# Residue replacements in a nanobody designed against CheW

The target is the chemotaxis protein CheW from Paenibacillus.

Target sequence: MNEWGEEMTVRRLLPVTDTEEVGIVEFLLGNDLYCTYVQQVREVINTIPVTPVPLAHPYMEGLIQFRGEAIAVIDLAKCFGYPSARRTGQIQGKYIIAEMKNNKAAAFHVHEALRINQFNPAKMNQTIEAVQVQRGFSQRIVQVEGKLLVLLDFEKVIETISAD

Starting nanobody, numbered sequentially rather than by an antibody scheme: EVQLVESGGGLVQAGGSLRLFCAASGFTISGFRMAWLRQAPGKRREWVALILTSGNTFYADSVKDRFTISRDNAKNTVSLQMNSLKPEDTAIYFCARNSPSGNALWGQGTQVTVSS

Backbone model:
């Protein structure tokens, strides 16, 4: 169990400035450290029952009902070549509920949600611009507190899945 | 005990190729992301290549399309294939085990010298 608890709202966890700091949510896929932009994240919740969708994209687990919305659940681990967090008889992981364009939301299924952090892309030792496309998904490497993290833009993940 | 040992460094002419190896002992690499870093004289140590537990790889812009990181979990080794070498690639190259907690294990490094 991480420090996020079951139903945690990420409304305004860190100050947002227009010039210097970028907030991130750190999470795990397998044993690898990832992050995404905090401004894209609405909430981190425990998993809830998923309704399968026939003929859905292989990376879509189905739909969940959350706070009056039907939200697509994306198997993010599977997108990047990890065992799915939705495996029979194992810990269920977490859903990162993210704001998408056009007032839509999506749930990203991860193995673990860890913490909120900040970095300043203008500071010399906090960013490394190494972009690589793997499995069709754009990924960036950033360095925060001496750790290398794979930074994902959840909107681009959805765009990649939708373009197929 | 727990250690990483780099090998395969040496002197090579610009445009040449070299393959570095990193042998791990005292732990298995399959559970860890592994990296290559380098340090040129008078410069800070810089990241070169990263391989995740998934097998996904990432490279610094300066070496992209010229260097390839790979791992062999059965042999407990990581390698770095370096092609189209340039004098600015001259450095001591280090293999590192990287963990989510931030603790890194380093080898002693292997010297690569690229002459023009």
């Amino acid at each position: 169990m991480n420090e996020w608890g079951e139903e945690m709202t990420v409304r305004r966890l860190l100050p947002v400035t227009d010039t210097e700091e970028v907030g991130i949510v750190e999470f795990l896929l397998g044993n690898d450290l990832y992050c995404t932009y905090v401004q894209q994240v609405r909430e981190v919740i425990n998993t809830i029952p998923v309704t399968p969708v026939p003929l859905a994209h292989p990376y879509m687990e189905g739909l969940i009902q959350f706070r009056g919305e039907a939200i697509a659940v994306i198997d993010l681990a599977k997108c990047f070549g990890y065992p799915s967090a939705r495996r029979t008889g194992q810990i269920q992981g977490k859903y990162i509920i993210a704001e998408m364009k056009n007032n839509k939301a999506a749930a990203f299924h991860v193995h673990e949600a860890l913490r909120i952090n900040q970095f300043n892309p203008a500071k010399m030792n906090q960013t490394i611009e190494a972009v690589q496309v793997q499995r069709g998904f754009s990924q960036r490497i950033v360095q925060v507190e001496g750790k290398l993290l794979v930074l994902l833009d959840f909107e681009k993940v959805i765009e990649t899945i939708s373009a197929d | 005990e727990v250690q990483l040992v780099e090998s395969g460094g040496g002197l090579v002419q610009a445009g040449g190729s070299l393959r570095l190896f990193c042998a791990a002992s005292g732990f298995t690499i399959s559970g860890f992301r592994m990296a290559w870093l380098r340090q040129a004289p008078g410069k800070r140590r810089e990241w070169v290549a990263l391989i995740l537990t998934s097998g996904n790889t990432f490279y610094a812009d300066s070496v992209k399309d010229r260097f390839t990181i790979s791992r062999d979990n059965a042999k407990n080794t990581v390698s770095l294939q370096m092609n189209s070498l340039k004098p600015e690639d001259t450095a001591i190259y280090f293999c590192a085990r990287n963990s989510p907690s931030g603790n890194a294990l380093w080898g002693q490094g292997t010297q690569v010298t690229v002459s023009s």

All structures and effects described here are computed predictions, and none has been measured experimentally.

1. The first mutant carries Leu52Trp in CDR2 of the nanobody, where leucine rests against target Asp32 and Tyr34. It is predicted to be a far looser binder than the starting design, which remains the parent sequence. No reliable binding pose emerges, possibly because the indole ring is too large for the space that leucine occupies.

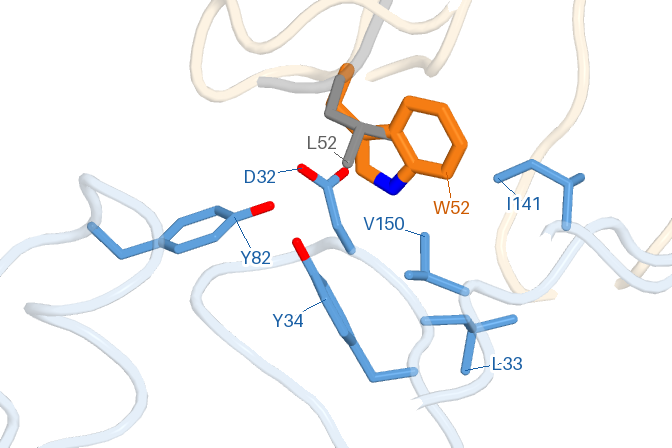
Leu52Trp near target Asp32, Tyr34 and Val150, with the old side chain in gray, the new one in orange and target residues in blue. In every panel, a dashed line is a polar contact in that particular model; only those that persist from model to model count as bonds in the text.

2. Phe58Arg/Gly102Ser alters a CDR2 phenylalanine lying against target Gln132, Gln139, Ile141 and Val150, and a CDR3 glycine that grazes target Lys147. When the pair is introduced, the modelled complex is much weaker, and its geometry is uncertain. A charge beside hydrophobic Ile141 and Val150 is a plausible cause, although the two replacements cannot be separated.

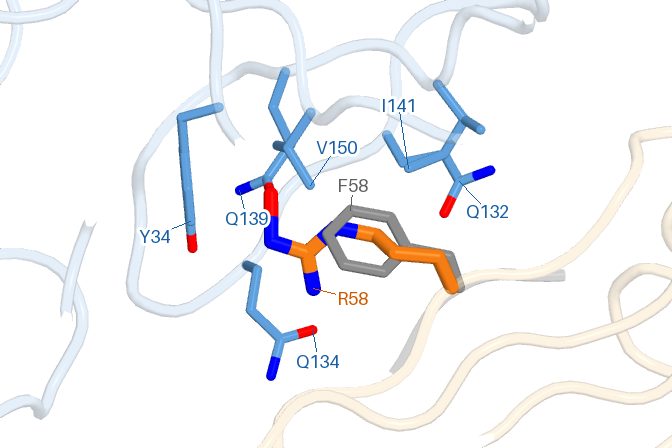
Phe58Arg among target Gln132, Gln139, Ile141 and Val150.

3. Asn56Phe replaces a CDR2 asparagine that hydrogen-bonds to the backbone of target Phe80 and touches Gln134. The replacement is expected to strengthen the complex, and this mutant becomes the parent sequence. The ring meets target Phe80, Gln134, Arg135 and Gln139, and this broader packing probably outweighs the lost hydrogen bond. Elsewhere, binder Leu52 reaches target Val150, binder Tyr59 gains a backbone hydrogen bond to target Gln132, and framework Trp47 exchanges target Ile128 and Ala130 for Glu129.

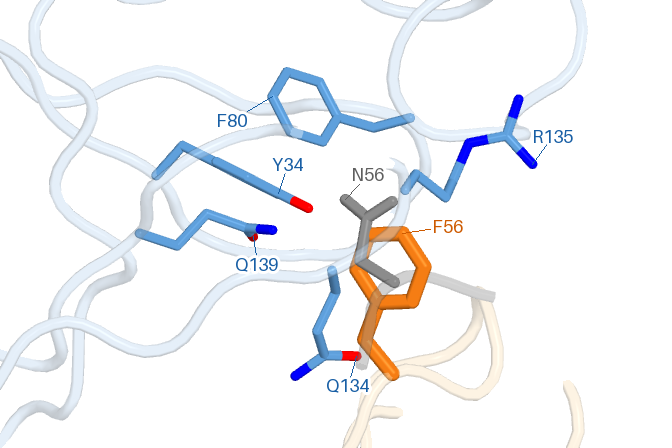
Asn56Phe beside target Phe80, Gln134, Arg135 and Gln139.

4. Ser54Asn/Phe56Leu changes that new ring along with a CDR2 serine, which hydrogen-bonds to target Tyr82 and, through its backbone, to Asp32. The mutant is predicted to bind about as tightly as the parent sequence and is not carried forward. Asn54 hydrogen-bonds to target Tyr82 and the backbone of Phe80, whereas Leu56 packs only against target Gln134. A gain at one position may offset a loss at the other.

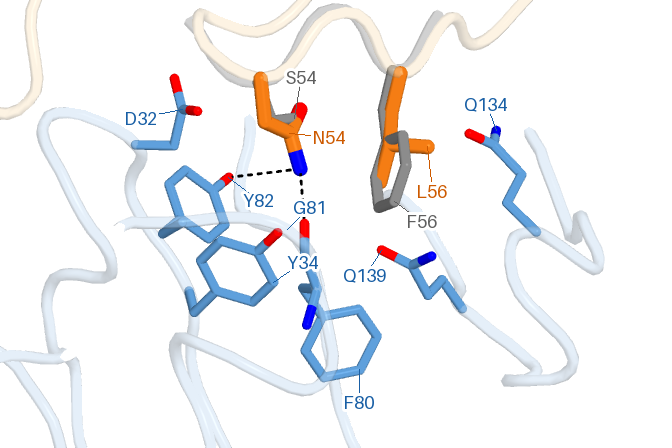
Ser54Asn/Phe56Leu with target Asp32, Phe80, Tyr82 and Gln134.

5. Thr53Ala/Ser54Glu changes the same serine and the adjacent threonine, which holds target Asp32 by both backbone and side-chain hydrogen bonds. With these replacements, the computed complex is far weaker and has no dependable pose. Loss of the threonine hydroxyl could be responsible, as could repulsion between the new glutamate and Asp32.

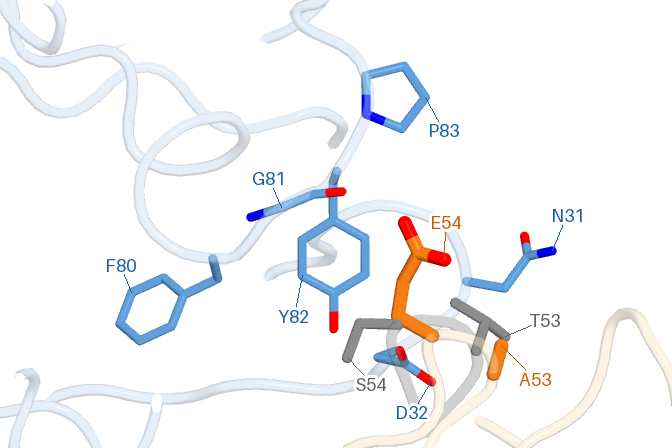
Thr53Ala/Ser54Glu near target Asn31, Asp32 and Tyr82.

6. Phe56Leu alone removes the ring that contacts target Phe80, Gln134, Arg135 and Gln139. This is expected to weaken the complex. Of those partners leucine retains only Gln134, so hydrophobicity without a broad aromatic face appears insufficient. Comparison with mutant 4 suggests that Ser54Asn compensates for the loss there.

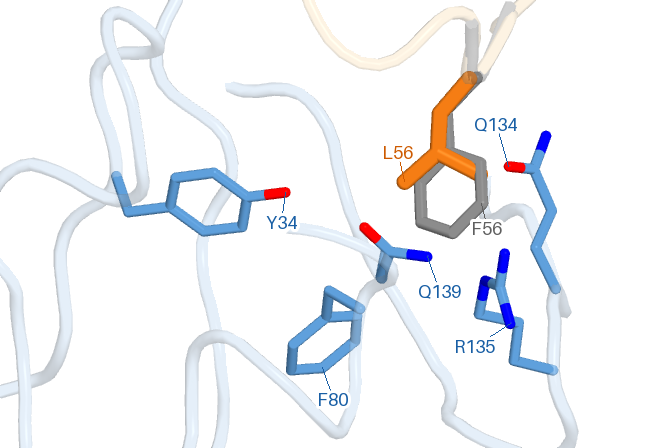
Phe56Leu beside target Phe80, Gln134, Arg135 and Gln139.

7. Phe58Asp puts a short acidic side chain in place of the ring covering target Ile141, Val150 and the neighbouring glutamines. The result is a far looser predicted binder, which cannot be placed on the target with confidence. Aspartate probably forfeits nonpolar packing and is also costly to remove from water.

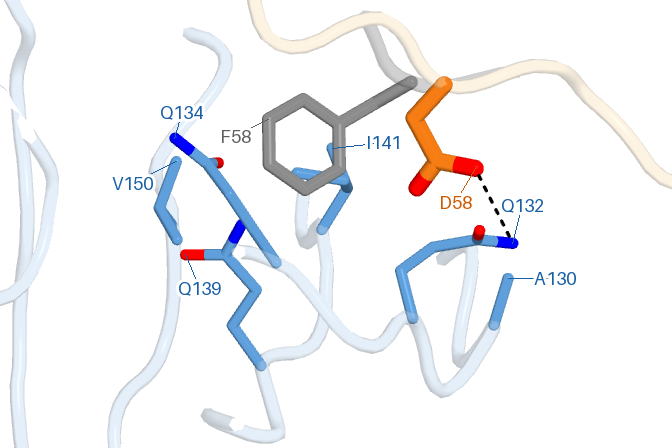
Phe58Asp among target Gln132, Gln139, Ile141 and Val150.

8. Leu50Ser affects a CDR2 leucine in contact with target Leu148. When serine is introduced, the modelled complex is much weaker, with no well-defined arrangement. A small polar residue presumably cannot substitute for the hydrophobic contact between the two leucines.

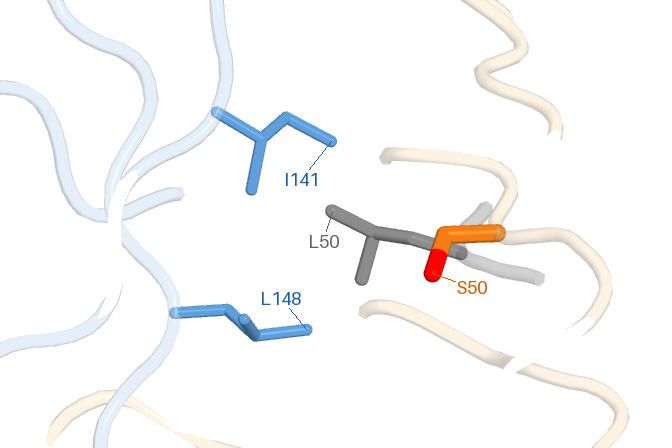
Leu50Ser with target Ile141 and Leu148.

9. Thr53Gln exchanges the threonine bonded to target Asp32 for a longer polar residue. It is expected to weaken the complex greatly, and no trustworthy pose is obtained. Since glutamine can also donate hydrogen bonds, the short reach and shape of threonine seem to matter more than polarity alone.

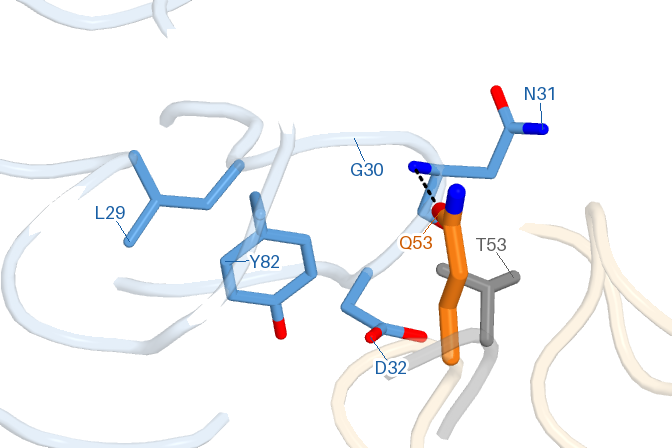
Thr53Gln near target Asn31, Asp32 and Tyr82.

10. Phe56His/Thr57Asn alters the ring lying against target Phe80, Gln134, Arg135 and Gln139, and the next residue, whose backbone bonds to Gln134. The mutant is predicted to bind more loosely than the parent sequence. Asn57 preserves the backbone bond, while His56 adds a hydrogen bond to target Gln134 but loses Gln139. The smaller, more polar ring may cover this patch less well, though Asn57 could also contribute.

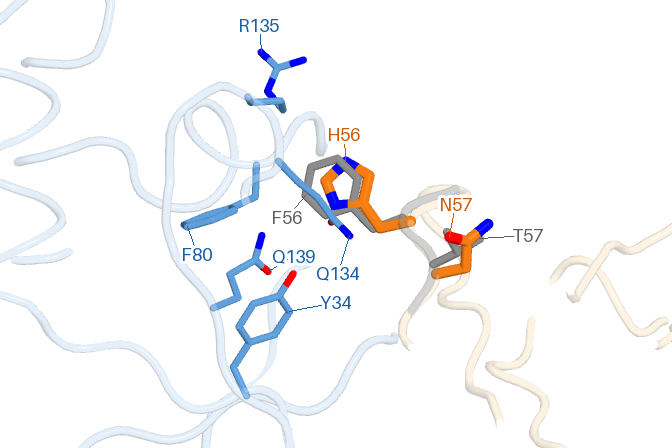
Phe56His/Thr57Asn beside target Phe80, Gln134, Arg135 and Gln139.

11. Phe58Val places a branched aliphatic residue where phenylalanine meets target Gln132, Gln139, Ile141 and Val150. With valine present, the computed complex is far weaker and its pose unresolved. Nonpolar character is apparently not enough without the size or flat surface of the ring.

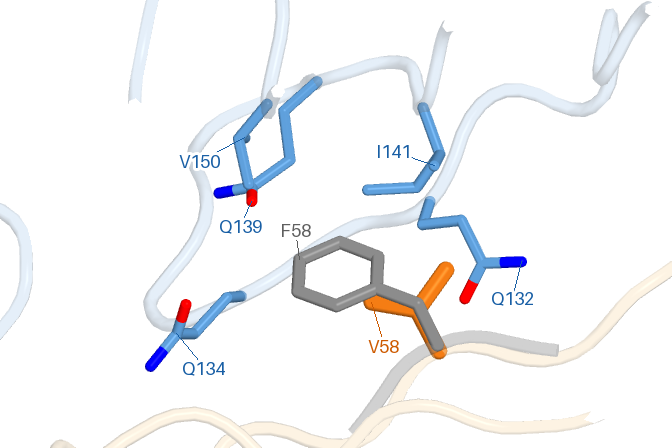
Phe58Val among target Gln132, Gln139, Ile141 and Val150.

12. Leu52Arg replaces the leucine that now touches target Asp32, Tyr34 and Val150. A large loss of affinity is expected, and no reliable contacts can be assigned. Although arginine might in principle pair with Asp32, this result and that of Leu52Trp suggest a confined site that excludes larger side chains.

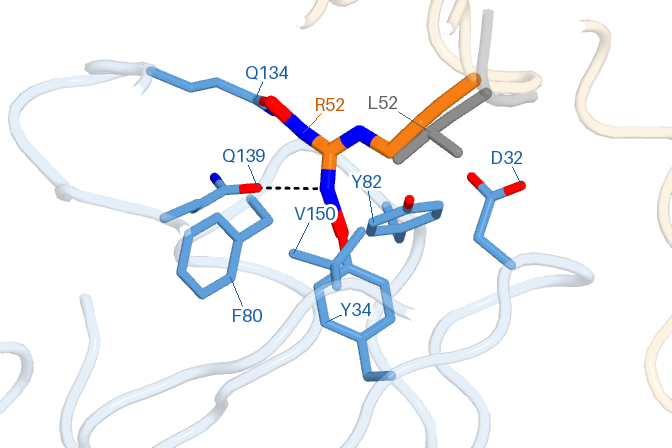
Leu52Arg near target Asp32, Tyr34 and Val150.

13. Leu50Phe enlarges the residue resting on target Leu148. The resulting nanobody is predicted to be a looser binder than the parent sequence. Phe50 reaches target Ile141 as well as Leu148, but the binder shifts on the target, suggesting that the extra bulk disturbs the fit elsewhere.

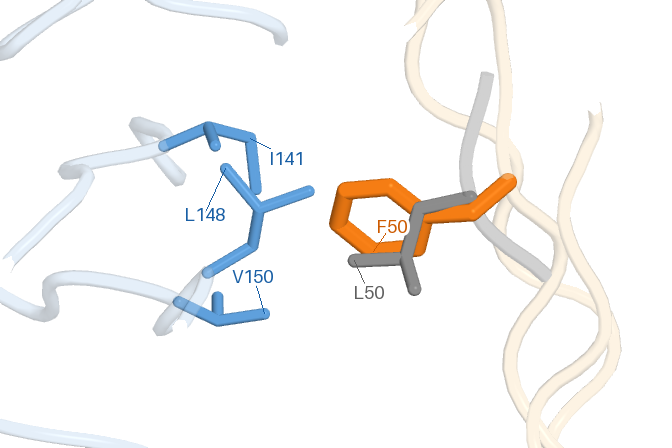
Leu50Phe with target Ile141, Leu148 and Val150.

14. Arg33Met changes a CDR1 arginine that touches target Leu33 and hydrogen-bonds to the backbone of Leu148. When methionine is introduced, the modelled complex is much tighter, and this mutant becomes the parent sequence. Met33 lies against target Asp32 and Leu33, and binder Leu50 gains target Ile141, although binder Trp47 leaves target Glu129 and binder Ser54 loses its bond to target Tyr82. A flexible, uncharged side chain probably suits these leucine-lined surroundings better than a partly buried charge.

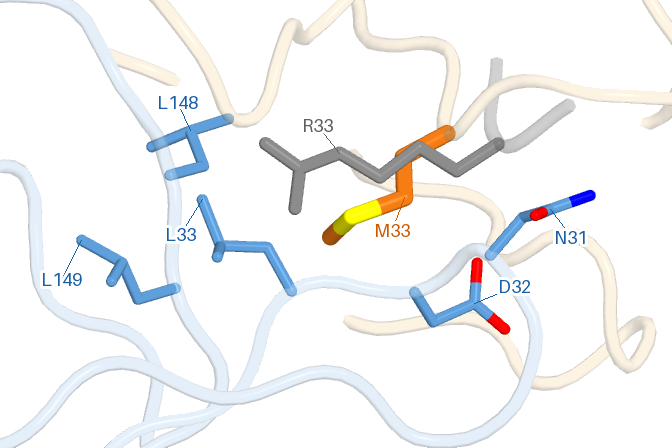
Arg33Met beside target Asp32, Leu33 and Leu148.

15. Phe58Ser removes the ring from target Gln132, Gln139, Ile141 and Val150 in the new parent sequence. It is expected to weaken the complex. Ser58 hydrogen-bonds to target Gln132 and still touches Ile141, while binder Met33 moves from target Asp32 and Leu33 to Leu148. The new bond seemingly cannot repay the lost packing. The penalty is smaller than for earlier replacements at position 58, but the parent differs, so serine is not necessarily better tolerated.

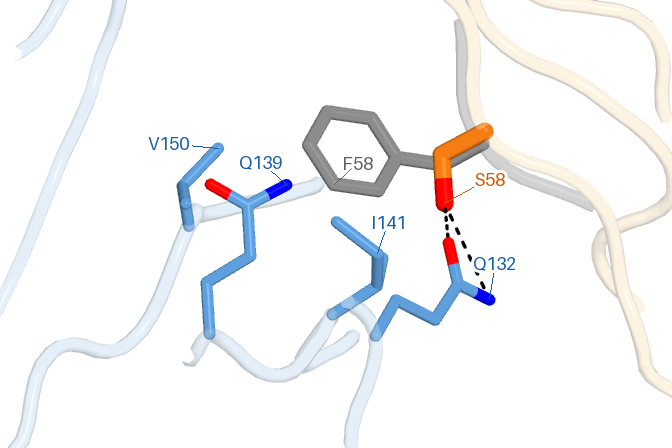
Phe58Ser among target Gln132, Gln139, Ile141 and Val150.

16. Ser101Gln lengthens a CDR3 residue that has no persistent contact with the target. The mutant is predicted to be about as tight a binder as the parent sequence, which is retained. Gln101 only brushes target Lys147, consistent with a peripheral position that contributes little.

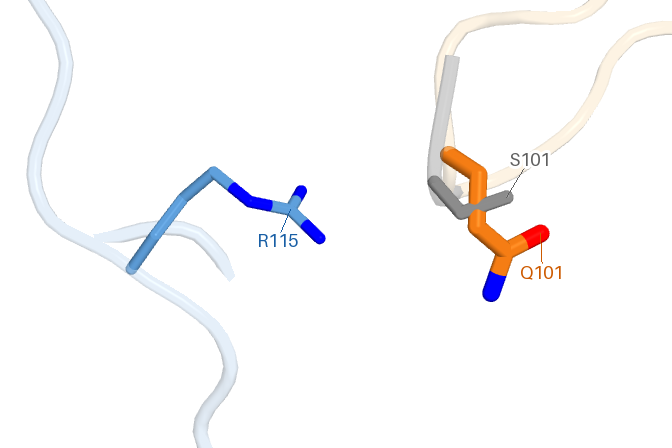
Ser101Gln with target Arg115.

17. Ser54Asn/Asn98Phe changes the serine contacting target Asp32 and Tyr82, and a CDR3 asparagine that touches target Leu148 and bonds to its backbone. When both are introduced, the computed complex is tighter, and the mutant becomes the parent sequence. Asn54 gives up the backbone bond to Asp32 but hydrogen-bonds to target Tyr82 and the backbone of Phe80. Binder Phe98 and Met33 both lie against target Leu148, and the backbone of binder Gly31 bonds to target Asn31. The added hydrogen bonds and the nonpolar cover over Leu148 may each help, but neither replacement is examined alone.

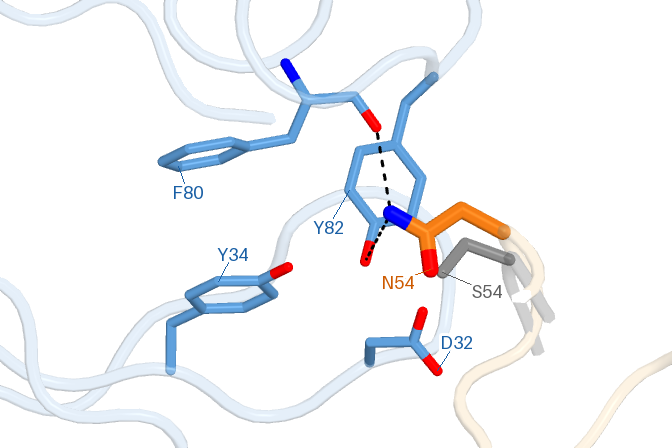
Ser54Asn near target Asp32, Phe80 and Tyr82.

18. Pro100Gln replaces a CDR3 proline resting on target Leu28 and Asn31. It is expected to leave the strength of the complex essentially unchanged and is not adopted. Gln100 keeps both contacts and adds a hydrogen bond to Asn31, whose benefit may be cancelled by greater loop flexibility.

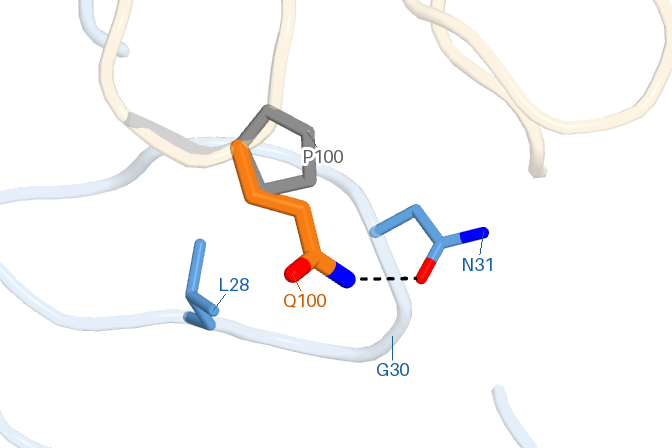
Pro100Gln beside target Leu28, Gly30 and Asn31.

The best design overall is mutant 17, which carries Arg33Met/Ser54Asn/Asn56Phe/Asn98Phe. Its interface is modelled with confidence, and it is predicted to bind far more tightly than the starting nanobody.

Final sequence: EVQLVESGGGLVQAGGSLRLFCAASGFTISGFMMAWLRQAPGKRREWVALILTNGFTFYADSVKDRFTISRDNAKNTVSLQMNSLKPEDTAIYFCARFSPSGNALWGQGTQVTVSS

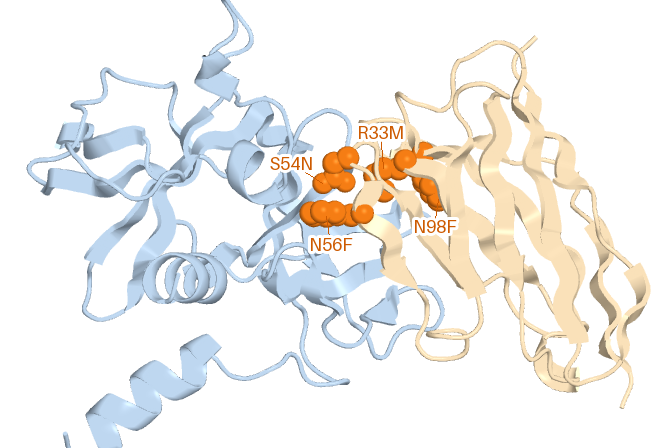
The whole final complex, with the target in pale blue, the binder in pale orange and side chains that differ from the start as orange spheres.

Against CheW, the predictions favor an interface carried mainly by CDR2. Phenylalanine is preferred at binder position 58, over target Ile141 and Val150, and at position 56, against target Phe80, Gln134, Arg135 and Gln139. Binder positions 50 and 52 suit nonpolar side chains the size of leucine, and position 53 suits a threonine bonded to target Asp32. Outside CDR2, methionine is strongly favored over arginine at position 33, near target Leu33 and Leu148. Binder Phe98 is favored in combination with a hydrogen-bonding Asn54, whereas glutamine at position 100 or 101 offers little. The predictions argue against smaller or more polar residues at binder positions 50, 56 and 58, extra bulk at 50, 52 and 53, and new charges in the CDR2 contact surface.